User: The target is the MftR C-terminal domain-containing protein from Anaeromyxobacter.

Target sequence: MLDAVMIGGRELRPAPLTLRGIHALMKAGHVSKLPGYAELPDHEQLVLMVGFVAAALGVEESWLWDNVGVADFDALRRLFEGVLLASRLVGEKPEPGEAVSR

Starting minibinder: SDVLEMSEEELRELMSGMSPEGLVDFLFAVIRRIFRRARERRRREEEGEEEGAEEERAEEEALKRIEEIVFNRLDRAFEAEEAAAQ

The predicted pose of the binder on its target:
């Protein structure tokens, strides 16, 4: 179960990316930066997180920029990581067939 | 051969028969692999081995090649879907 977060008085729940969502993220140049995102400058990390969250949840990027405050950075990161997990782009746990013997 | 080392031509041939969903699944599998390789590089660096800057650059370039193929194929699929819905 991926946890919801509260940002700007809204409850936001992680959701998997759709084909249109990933297509939009590719157009914005975000997908190629994803594997190394933790090494990006903080500003670029925020741009990437906002882009992924907006695409996955159908929330306007402008709303996120207007409503994510300094106190919300951890919540945004958790939401972003939840989007990655829901989309099977990463795993905090071993993926099937990767780490657990069959 | 390793998909991270394939040329654009080899990737196009490999990916030519995939559906839009299959292309995205393939892209995501590559991304997951690159995440795992980054984790392993961090472990090697903690053990005093050289940083993997060349590996990271090669991975980024490979991902861009794959991303371009997927993007163009999805773009055409969406155009075809809209045309069929007219």
């Amino acid at each position: 179960m991926l946890d919801a977060v509260m940002i700007g008085g809204r409850e936001l729940r992680p959701a998997p990316l759709t084909l249109r969502g990933i297509h939009a993220l590719m157009k914005a140049g975000h997908v190629s930066k994803l594997p190394g995102y933790a090494e990006l400058p903080d500003h670029e990390q925020l741009v990437l997180m906002v882009g992924f969250v907006a695409a996955a949840l159908g929330v306007e990027e402008s709303w996120l920029w207007d409503n994510v405050g300094v106190a919300d950075f951890d919540a945004l990161r958790r939401l972003f990581e939840g989007v990655l997990l829901a989309s099977r782009l990463v795993g905090e746990k071993p993926e099937p067939g990767e780490a657990v013997s069959r | 051969s390793d998909v991270l080392e394939m040329s654009e031509e080899e990737l196009r041939e490999l990916m030519s028969g995939m559906s839009p969903e299959g292309l995205v699944d393939f892209l995501f599998a590559v991304i997951r692999r690159i995440f795992r390789r980054a984790r392993e590089r961090r472990r090697r660096e903690e053990e005093g081995e050289e940083e993997g800057a060349e590996e990271e650059r090669a991975e980024e370039e490979a991902l861009k090649r794959i991303e371009e193929i997927v993007f163009n194929r999805l773009d055409r699929a969406f155009e075809a879907e809209e045309a069929a819905a007219q």

Expert: All structures and binding outcomes here come from computed models of the complex, not from measurements.

User: Binder P20 grazes target L19, while I31, V70 and L74 rest on target L89, M26 and H23, respectively. Does P20→L + I31→S + V70→H + L74→S sacrifice binding strength?

Expert: Yes, predicted strength falls far below the starting design's. No reliable pose emerges, so new contacts are unknown. Turning several greasy side chains polar probably removes too much packing.

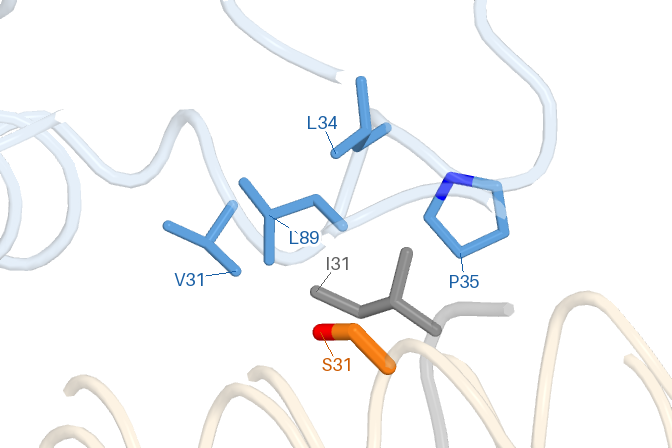
I31→S near target L34, P35 and L89, with the old side chain gray, the new one orange and target residues blue. Throughout, dashed lines are the polar contacts of just the one model drawn; the description keeps to bonds found in a majority of the models.

User: Binder F35 nestles among target L34, P35, Y37 and V90; F71 covers target H23, M26 and K27; F78 meets target L19, R20 and H23. Comment on whether F35→L + F71→L + F78→S favours or disfavours binding.

Expert: It strongly disfavours predicted binding. L35 keeps only target P35, L71 keeps only M26, and S78 just brushes H23. Binder D75 gains a salt bridge to target K27, apparently too little to offset the lost aromatic surface.

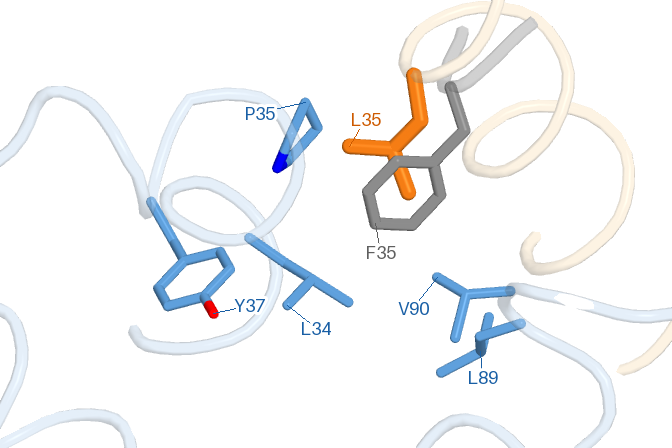
F35→L beside target L34, P35, Y37 and V90.

User: Binder F28 lies against target I22 and L89, L63 against S32 and P35, V70 against M26, and F71 against H23, M26 and K27. Could F28→Y + L63→H + V70→K + F71→Q give a tighter hold?

Expert: No, the modelled hold is far looser, with no trustworthy placement. Every substitution adds polarity, which may be costly against these largely nonpolar patches.

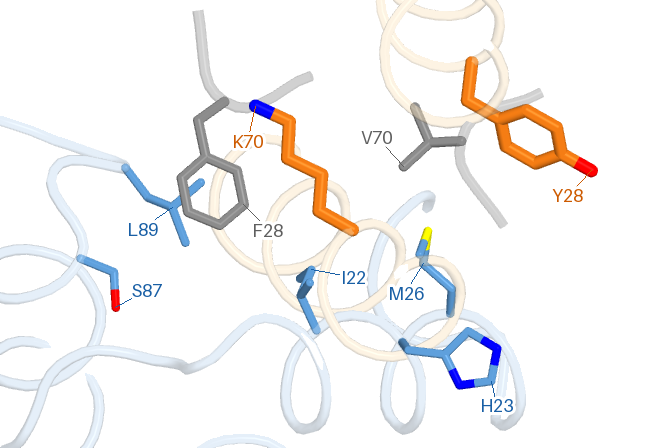
F28→Y and V70→K, overlaid on the earlier pose, near target I22, M26 and L89.

User: In helix 3, binder K64 touches target S32, and E67 touches M26 and V31 while hydrogen-bonding to the S32 backbone. F71 covers target H23, M26 and K27, and D75 grazes H23. What does K64→Y + E67→M + F71→E + D75→M do to affinity?

Expert: It raises predicted affinity, making this mutant the running best. The pose shifts: Y64 meets target P35 and hydrogen-bonds to the G36 backbone, M67 lies on S32 and P35, E71 retains M26, and M75 covers H23, M26 and K27.

Binder I31 also gains target P35, binder L74 gains M26, and binder R41 pairs with E39, while binder L63 and V70 lose their contacts. M75 seems to inherit the old phenylalanine's job, though no mutation can be credited alone.

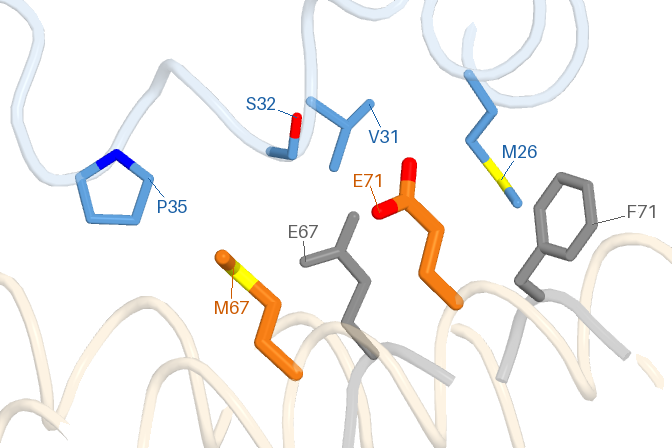
E67→M and F71→E near target M26, V31, S32 and P35, with the old binder overlaid on the new pose.

User: Binder F28 contacts target I22 and L89, F35 occupies the patch around target P35, and Y64 touches P35 and bonds to G36. Does F28→I + F35→N + Y64→W sacrifice binding strength?

Expert: Yes, a great deal in the prediction. I28 loses target I22, N35 only skims its patch, and W64 touches S32 and P35 without the hydrogen bond. Smaller side chains at 28 and 35 and the missing tyrosine hydroxyl may all contribute.

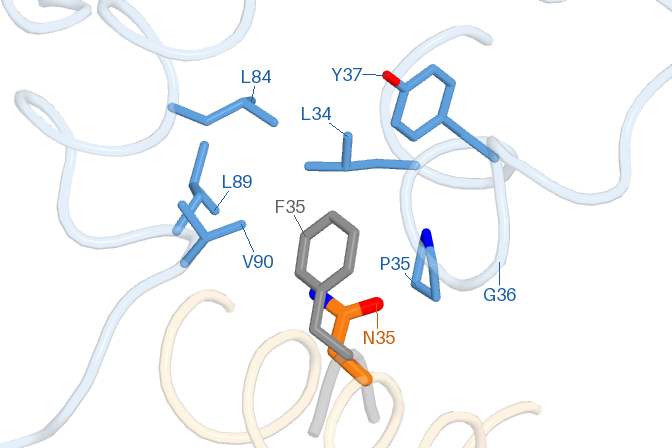
F35→N beside target L34, P35, G36 and V90.

User: Binder R32 lies along target R88 and L89, hydrogen-bonding to the R88 backbone. M75 covers target H23, M26 and K27, and E82 grazes H23. Does R32→S + M75→Q + E82→T favour or disfavour binding?

Expert: It heavily disfavours computed binding. Binder S32 hardly reaches the target loop, Q75 keeps only M26, and T82 has no lasting contact. Serine is probably too short to replace arginine, and glutamine too polar to replace methionine.

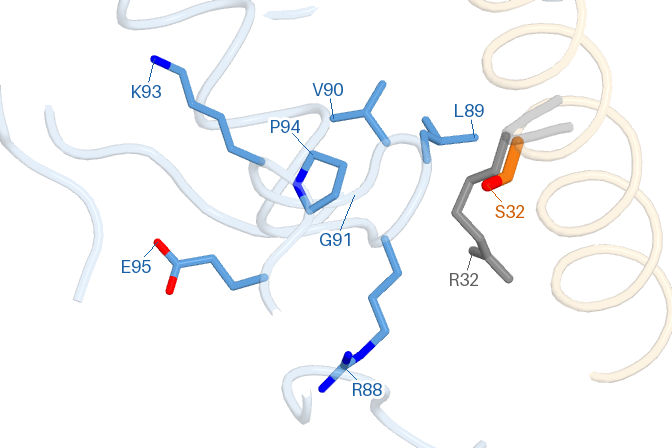
R32→S near target R88, L89 and V90.

User: Binder F35 sits among target L34, P35, Y37 and V90, M67 on S32 and P35, and E71 on M26. Could F35→R + M67→Q + E71→H tighten the hold?

Expert: No, the predicted hold stays similar, and the running best stands. R35 touches target P35 and hydrogen-bonds to the L89 backbone, Q67 makes only glancing contact, and H71 meets M26 and V31. Binder I31 gains target L34. These additions plausibly balance the lost packing.

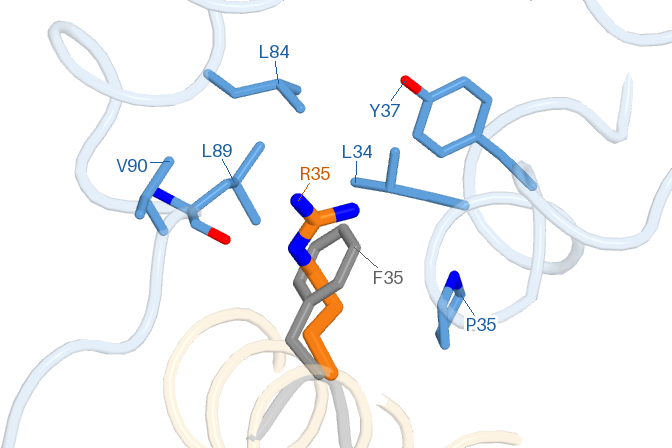
F35→R beside target P35, Y37 and L89.

User: Binder I31 bridges target P35 and L89, Y64 engages P35 and G36, and E71 touches M26. What does I31→A + Y64→K + E71→F do to affinity?

Expert: It sharply lowers predicted affinity, leaving no dependable pose. Positions 64 and 71 merely revert to their starting residues, so suspicion falls on alanine being too small at 31, though the reversions may clash with the shifted pose.

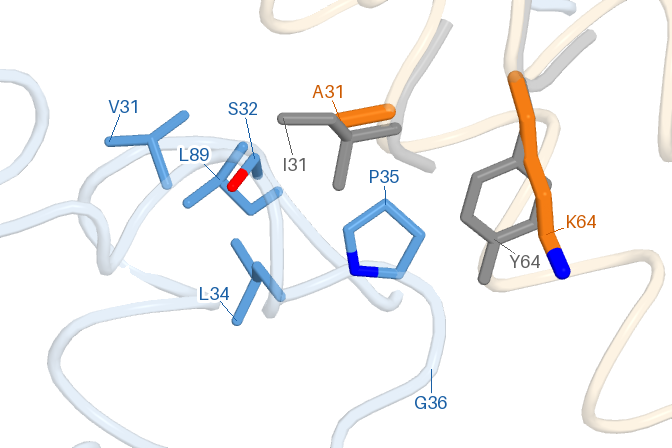
I31→A and Y64→K near target P35, G36 and L89.

User: Binder V30 has no regular target contact, I34 touches target P35, and F35 fills the adjoining patch. Does V30→I + I34→D + F35→Y sacrifice binding strength?

Expert: Yes, the predicted loss is large, and the model cannot settle on a complex. Aspartate against a proline ring is a likely liability; tyrosine's added hydroxyl may also fit poorly.

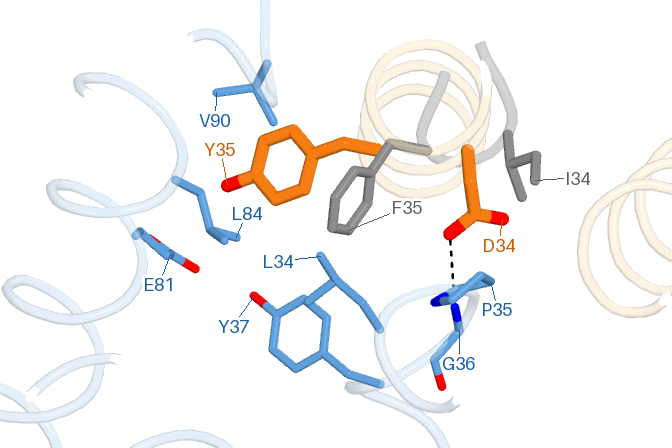
F35→Y and I34→D near target L34, P35 and Y37.

User: Binder F35 contacts target L34, P35, Y37 and V90, while R37 has no steady partner. Comment on how F35→L + R37→K bears on binding.

Expert: It neither favours nor disfavours predicted binding and is not carried forward. L35 keeps target P35 and Y37, binder I31 picks up target L34, and K37 stays free. A ring at 35 thus looks dispensable here, hinting that the earlier F35→L mutant suffered mainly at 71 and 78, albeit in a different pose.

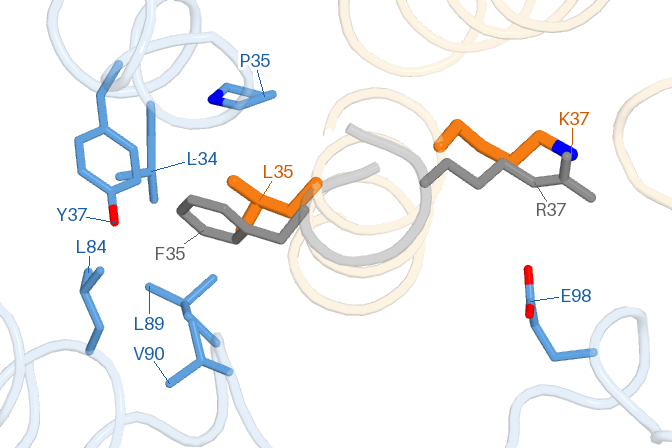
F35→L and R37→K with target P35, Y37 and E98.

User: Binder D2 makes no stable contact, M67 rests on target S32 and P35, and E82 grazes H23. Could D2→S + M67→L + E82→D tighten the hold?

Expert: No, the computed hold is looser. L67 only skims target V31, S32 and P35, while the other positions' contacts are unchanged. Leucine may lack methionine's reach, but glutamine's similarly faint contact was tolerated alongside other changes, so the explanation is tentative.

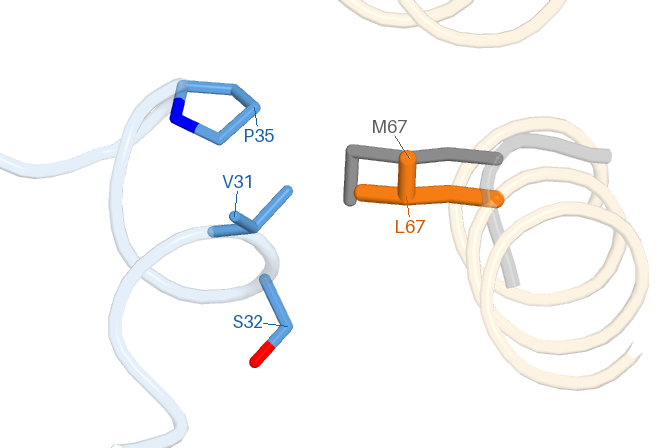
M67→L beside target V31, S32 and P35.

User: Binder F28 rests on target I22 and L89, and R42 forms a salt bridge with target E39. What does F28→D + R42→L do to affinity?

Expert: It lowers modelled affinity greatly. D28 keeps target L89 and hydrogen-bonds to its backbone but loses I22, and L42 forfeits the salt bridge. Binder E71 gains a bond to the target S32 backbone, yet the new hydrogen bonds apparently cannot replace the ring and the charge pair.

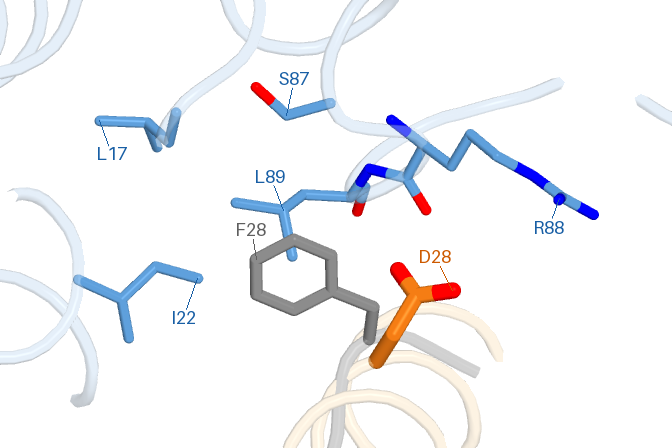
F28→D near target I22, R88 and L89.

User: Neither P20 nor E55 of the binder touches the target consistently in the running best. Does P20→I + E55→R sacrifice binding strength?

Expert: No, predicted strength improves, and this becomes the running best. I20 settles against target L19, binder E82 now rests on target H23, and R55 remains unengaged. The added hydrophobic contact is the simplest explanation, although R55 could help indirectly.

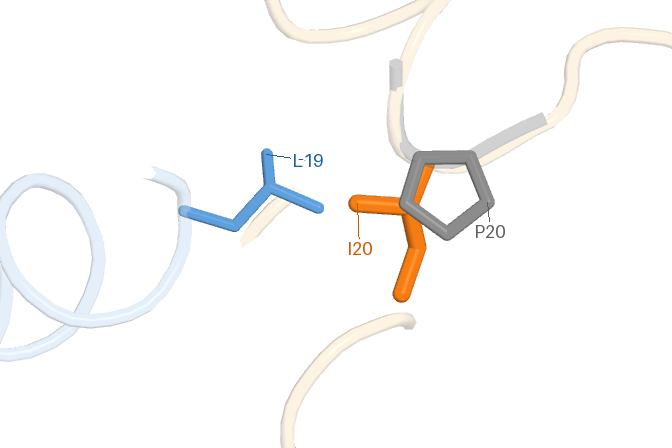
P20→I beside target L19.

User: Binder V3 has no steady partner, I31 spans target P35 and L89, F35 occupies the neighbouring patch, and E82 touches H23. Does V3→F + I31→W + F35→W + E82→T favour or disfavour binding?

Expert: It strongly disfavours predicted binding. W31 reaches target L34, P35 and L89, but W35 only brushes P35, and neither F3 nor T82 engages. Tryptophans one helical turn apart may crowd each other.

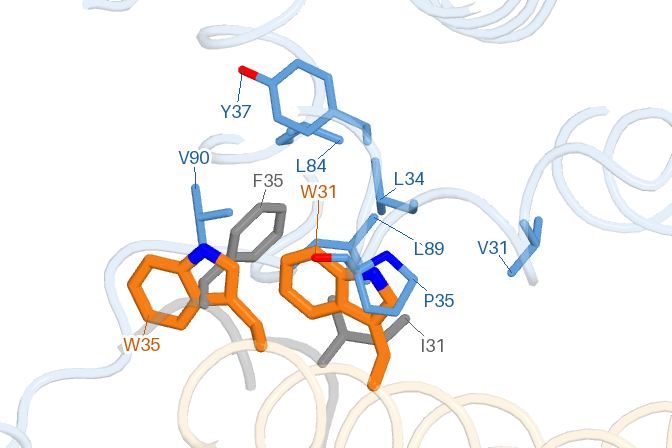
I31→W and F35→W near target L34, P35 and L89.

User: Binder I31 contacts target P35 and L89, M75 covers H23, M26 and K27, E82 touches H23, and R33 has no regular contact. Could I31→K + R33→L + M75→L + E82→L tighten the hold?

Expert: No, a far looser hold is predicted, without a credible pose. Placing lysine's charge between the target's proline and leucine is a likely cause, and leucine at 75 may cover less than methionine.

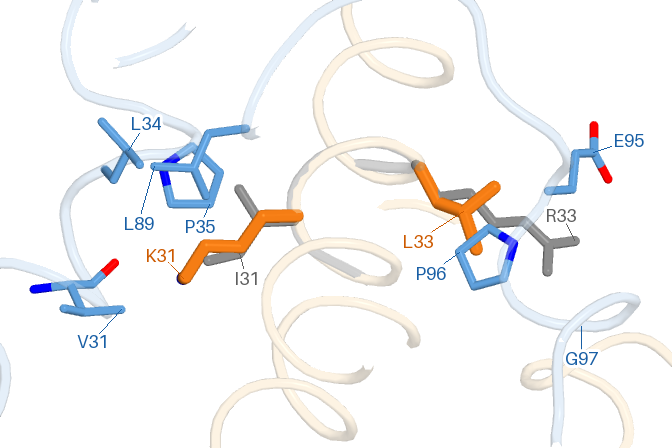
I31→K and R33→L, overlaid on the earlier pose, near target P35, L89 and E95.

User: Binder R39 lacks a steady contact, E71 touches target M26, and F78 lies on H23 and M26. What does R39→W + E71→P + F78→L do to affinity?

Expert: It lowers predicted affinity substantially. W39 grazes target K93, P71 keeps M26, and L78 keeps only H23. Binder V24, M67 and E82 lose target I22, S32 and H23, respectively, despite gains around target V31 and L34. Proline probably distorts helix 3, while leucine covers less than the ring did.

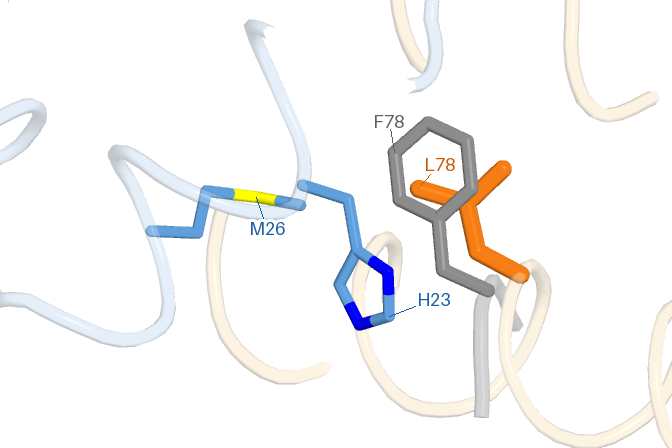
F78→L near target H23 and M26, with the old binder overlaid on the new pose.

User: Binder D2, L14 and R33 all lack lasting target contacts. Does D2→E + L14→D + R33→L sacrifice binding strength?

Expert: No, predicted strength is preserved, and the running best stays. The new residues remain unengaged, and binder E82 loses target H23 at no evident cost. R33→L therefore seems unlikely to explain the I31→K mutant's collapse.

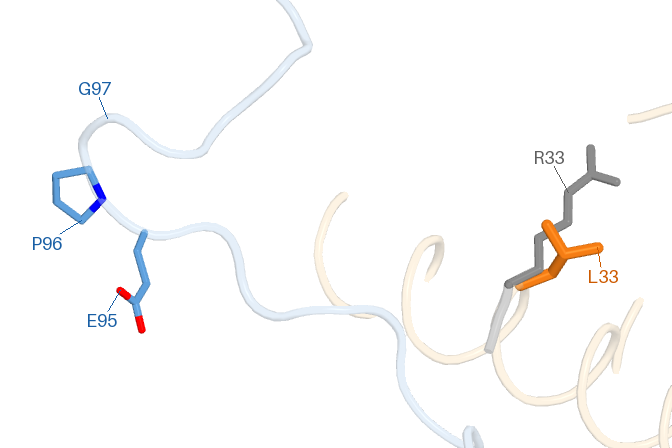
R33→L near target E95, P96 and G97.

User: Binder I34 touches target P35, while A29 and E56 have no steady partners. Does A29→S + I34→L + E56→L favour or disfavour binding?

Expert: It favours predicted binding and becomes the running best. S29 hydrogen-bonds to target E95, binder L34 keeps target P35, and L56 grazes S101. Binder R32 also gains target E95, and binder D2 meets E98 and the A99 backbone, though binder E82 loses H23. Engaging the target's tail may explain the gain, but no mutation is isolated.

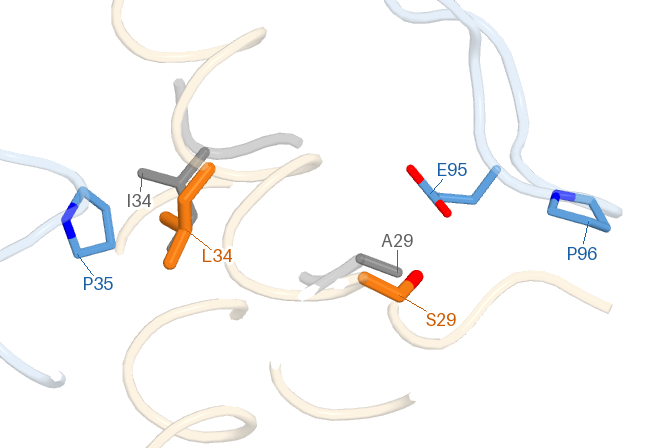
I34→L and A29→S beside target P35, E95 and P96.

User: Which design is best overall, and what does this target want?

Expert: That last mutant, predicted to bind far better than the start, with a confidently modelled interface. It carries P20→I + A29→S + I34→L + E55→R + E56→L + K64→Y + E67→M + F71→E + D75→M.

Final sequence: SDVLEMSEEELRELMSGMSIEGLVDFLFSVIRRLFRRARERRRREEEGEEEGAERLRAEEEALYRIMEIVENRLMRAFEAEEAAAQ

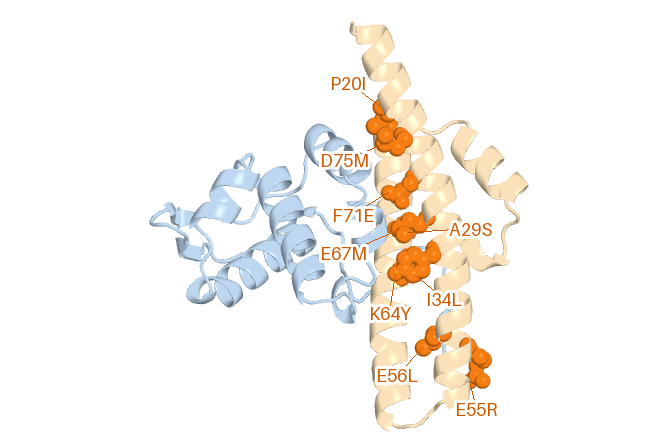
The final complex, with the target pale blue, the binder pale orange and side chains that differ from the start as orange spheres.

The predictions favour a hydrophobic face on binder helix 2: I20 on target L19, F28 on I22 and L89, I31 between P35 and L89, and isoleucine or leucine at 34 on P35. Binder position 35 holds phenylalanine but tolerates leucine or arginine in the combinations tried.

On helix 3, they favour Y64 bonding to the target G36 backbone, M67 on S32 and P35, and M75 and F78 over H23 and M26. With M75 present, position 71 can be polar.

Around this core, the model favours polar partners for the target's acidic residues: binder S29, R32, R33, R36, R37 and R39 along the tail bearing E92, E95 and E98, and binder R41 and R42 at target E39. Most of these contacts are not directly tested.

The predictions argue against replacing binder F28 or I31, shrinking R32 or F78, putting aspartate at 34, pairing tryptophans at 31 and 35, or placing proline within helix 3. Since every mutant combines mutations, each of these preferences remains an inference.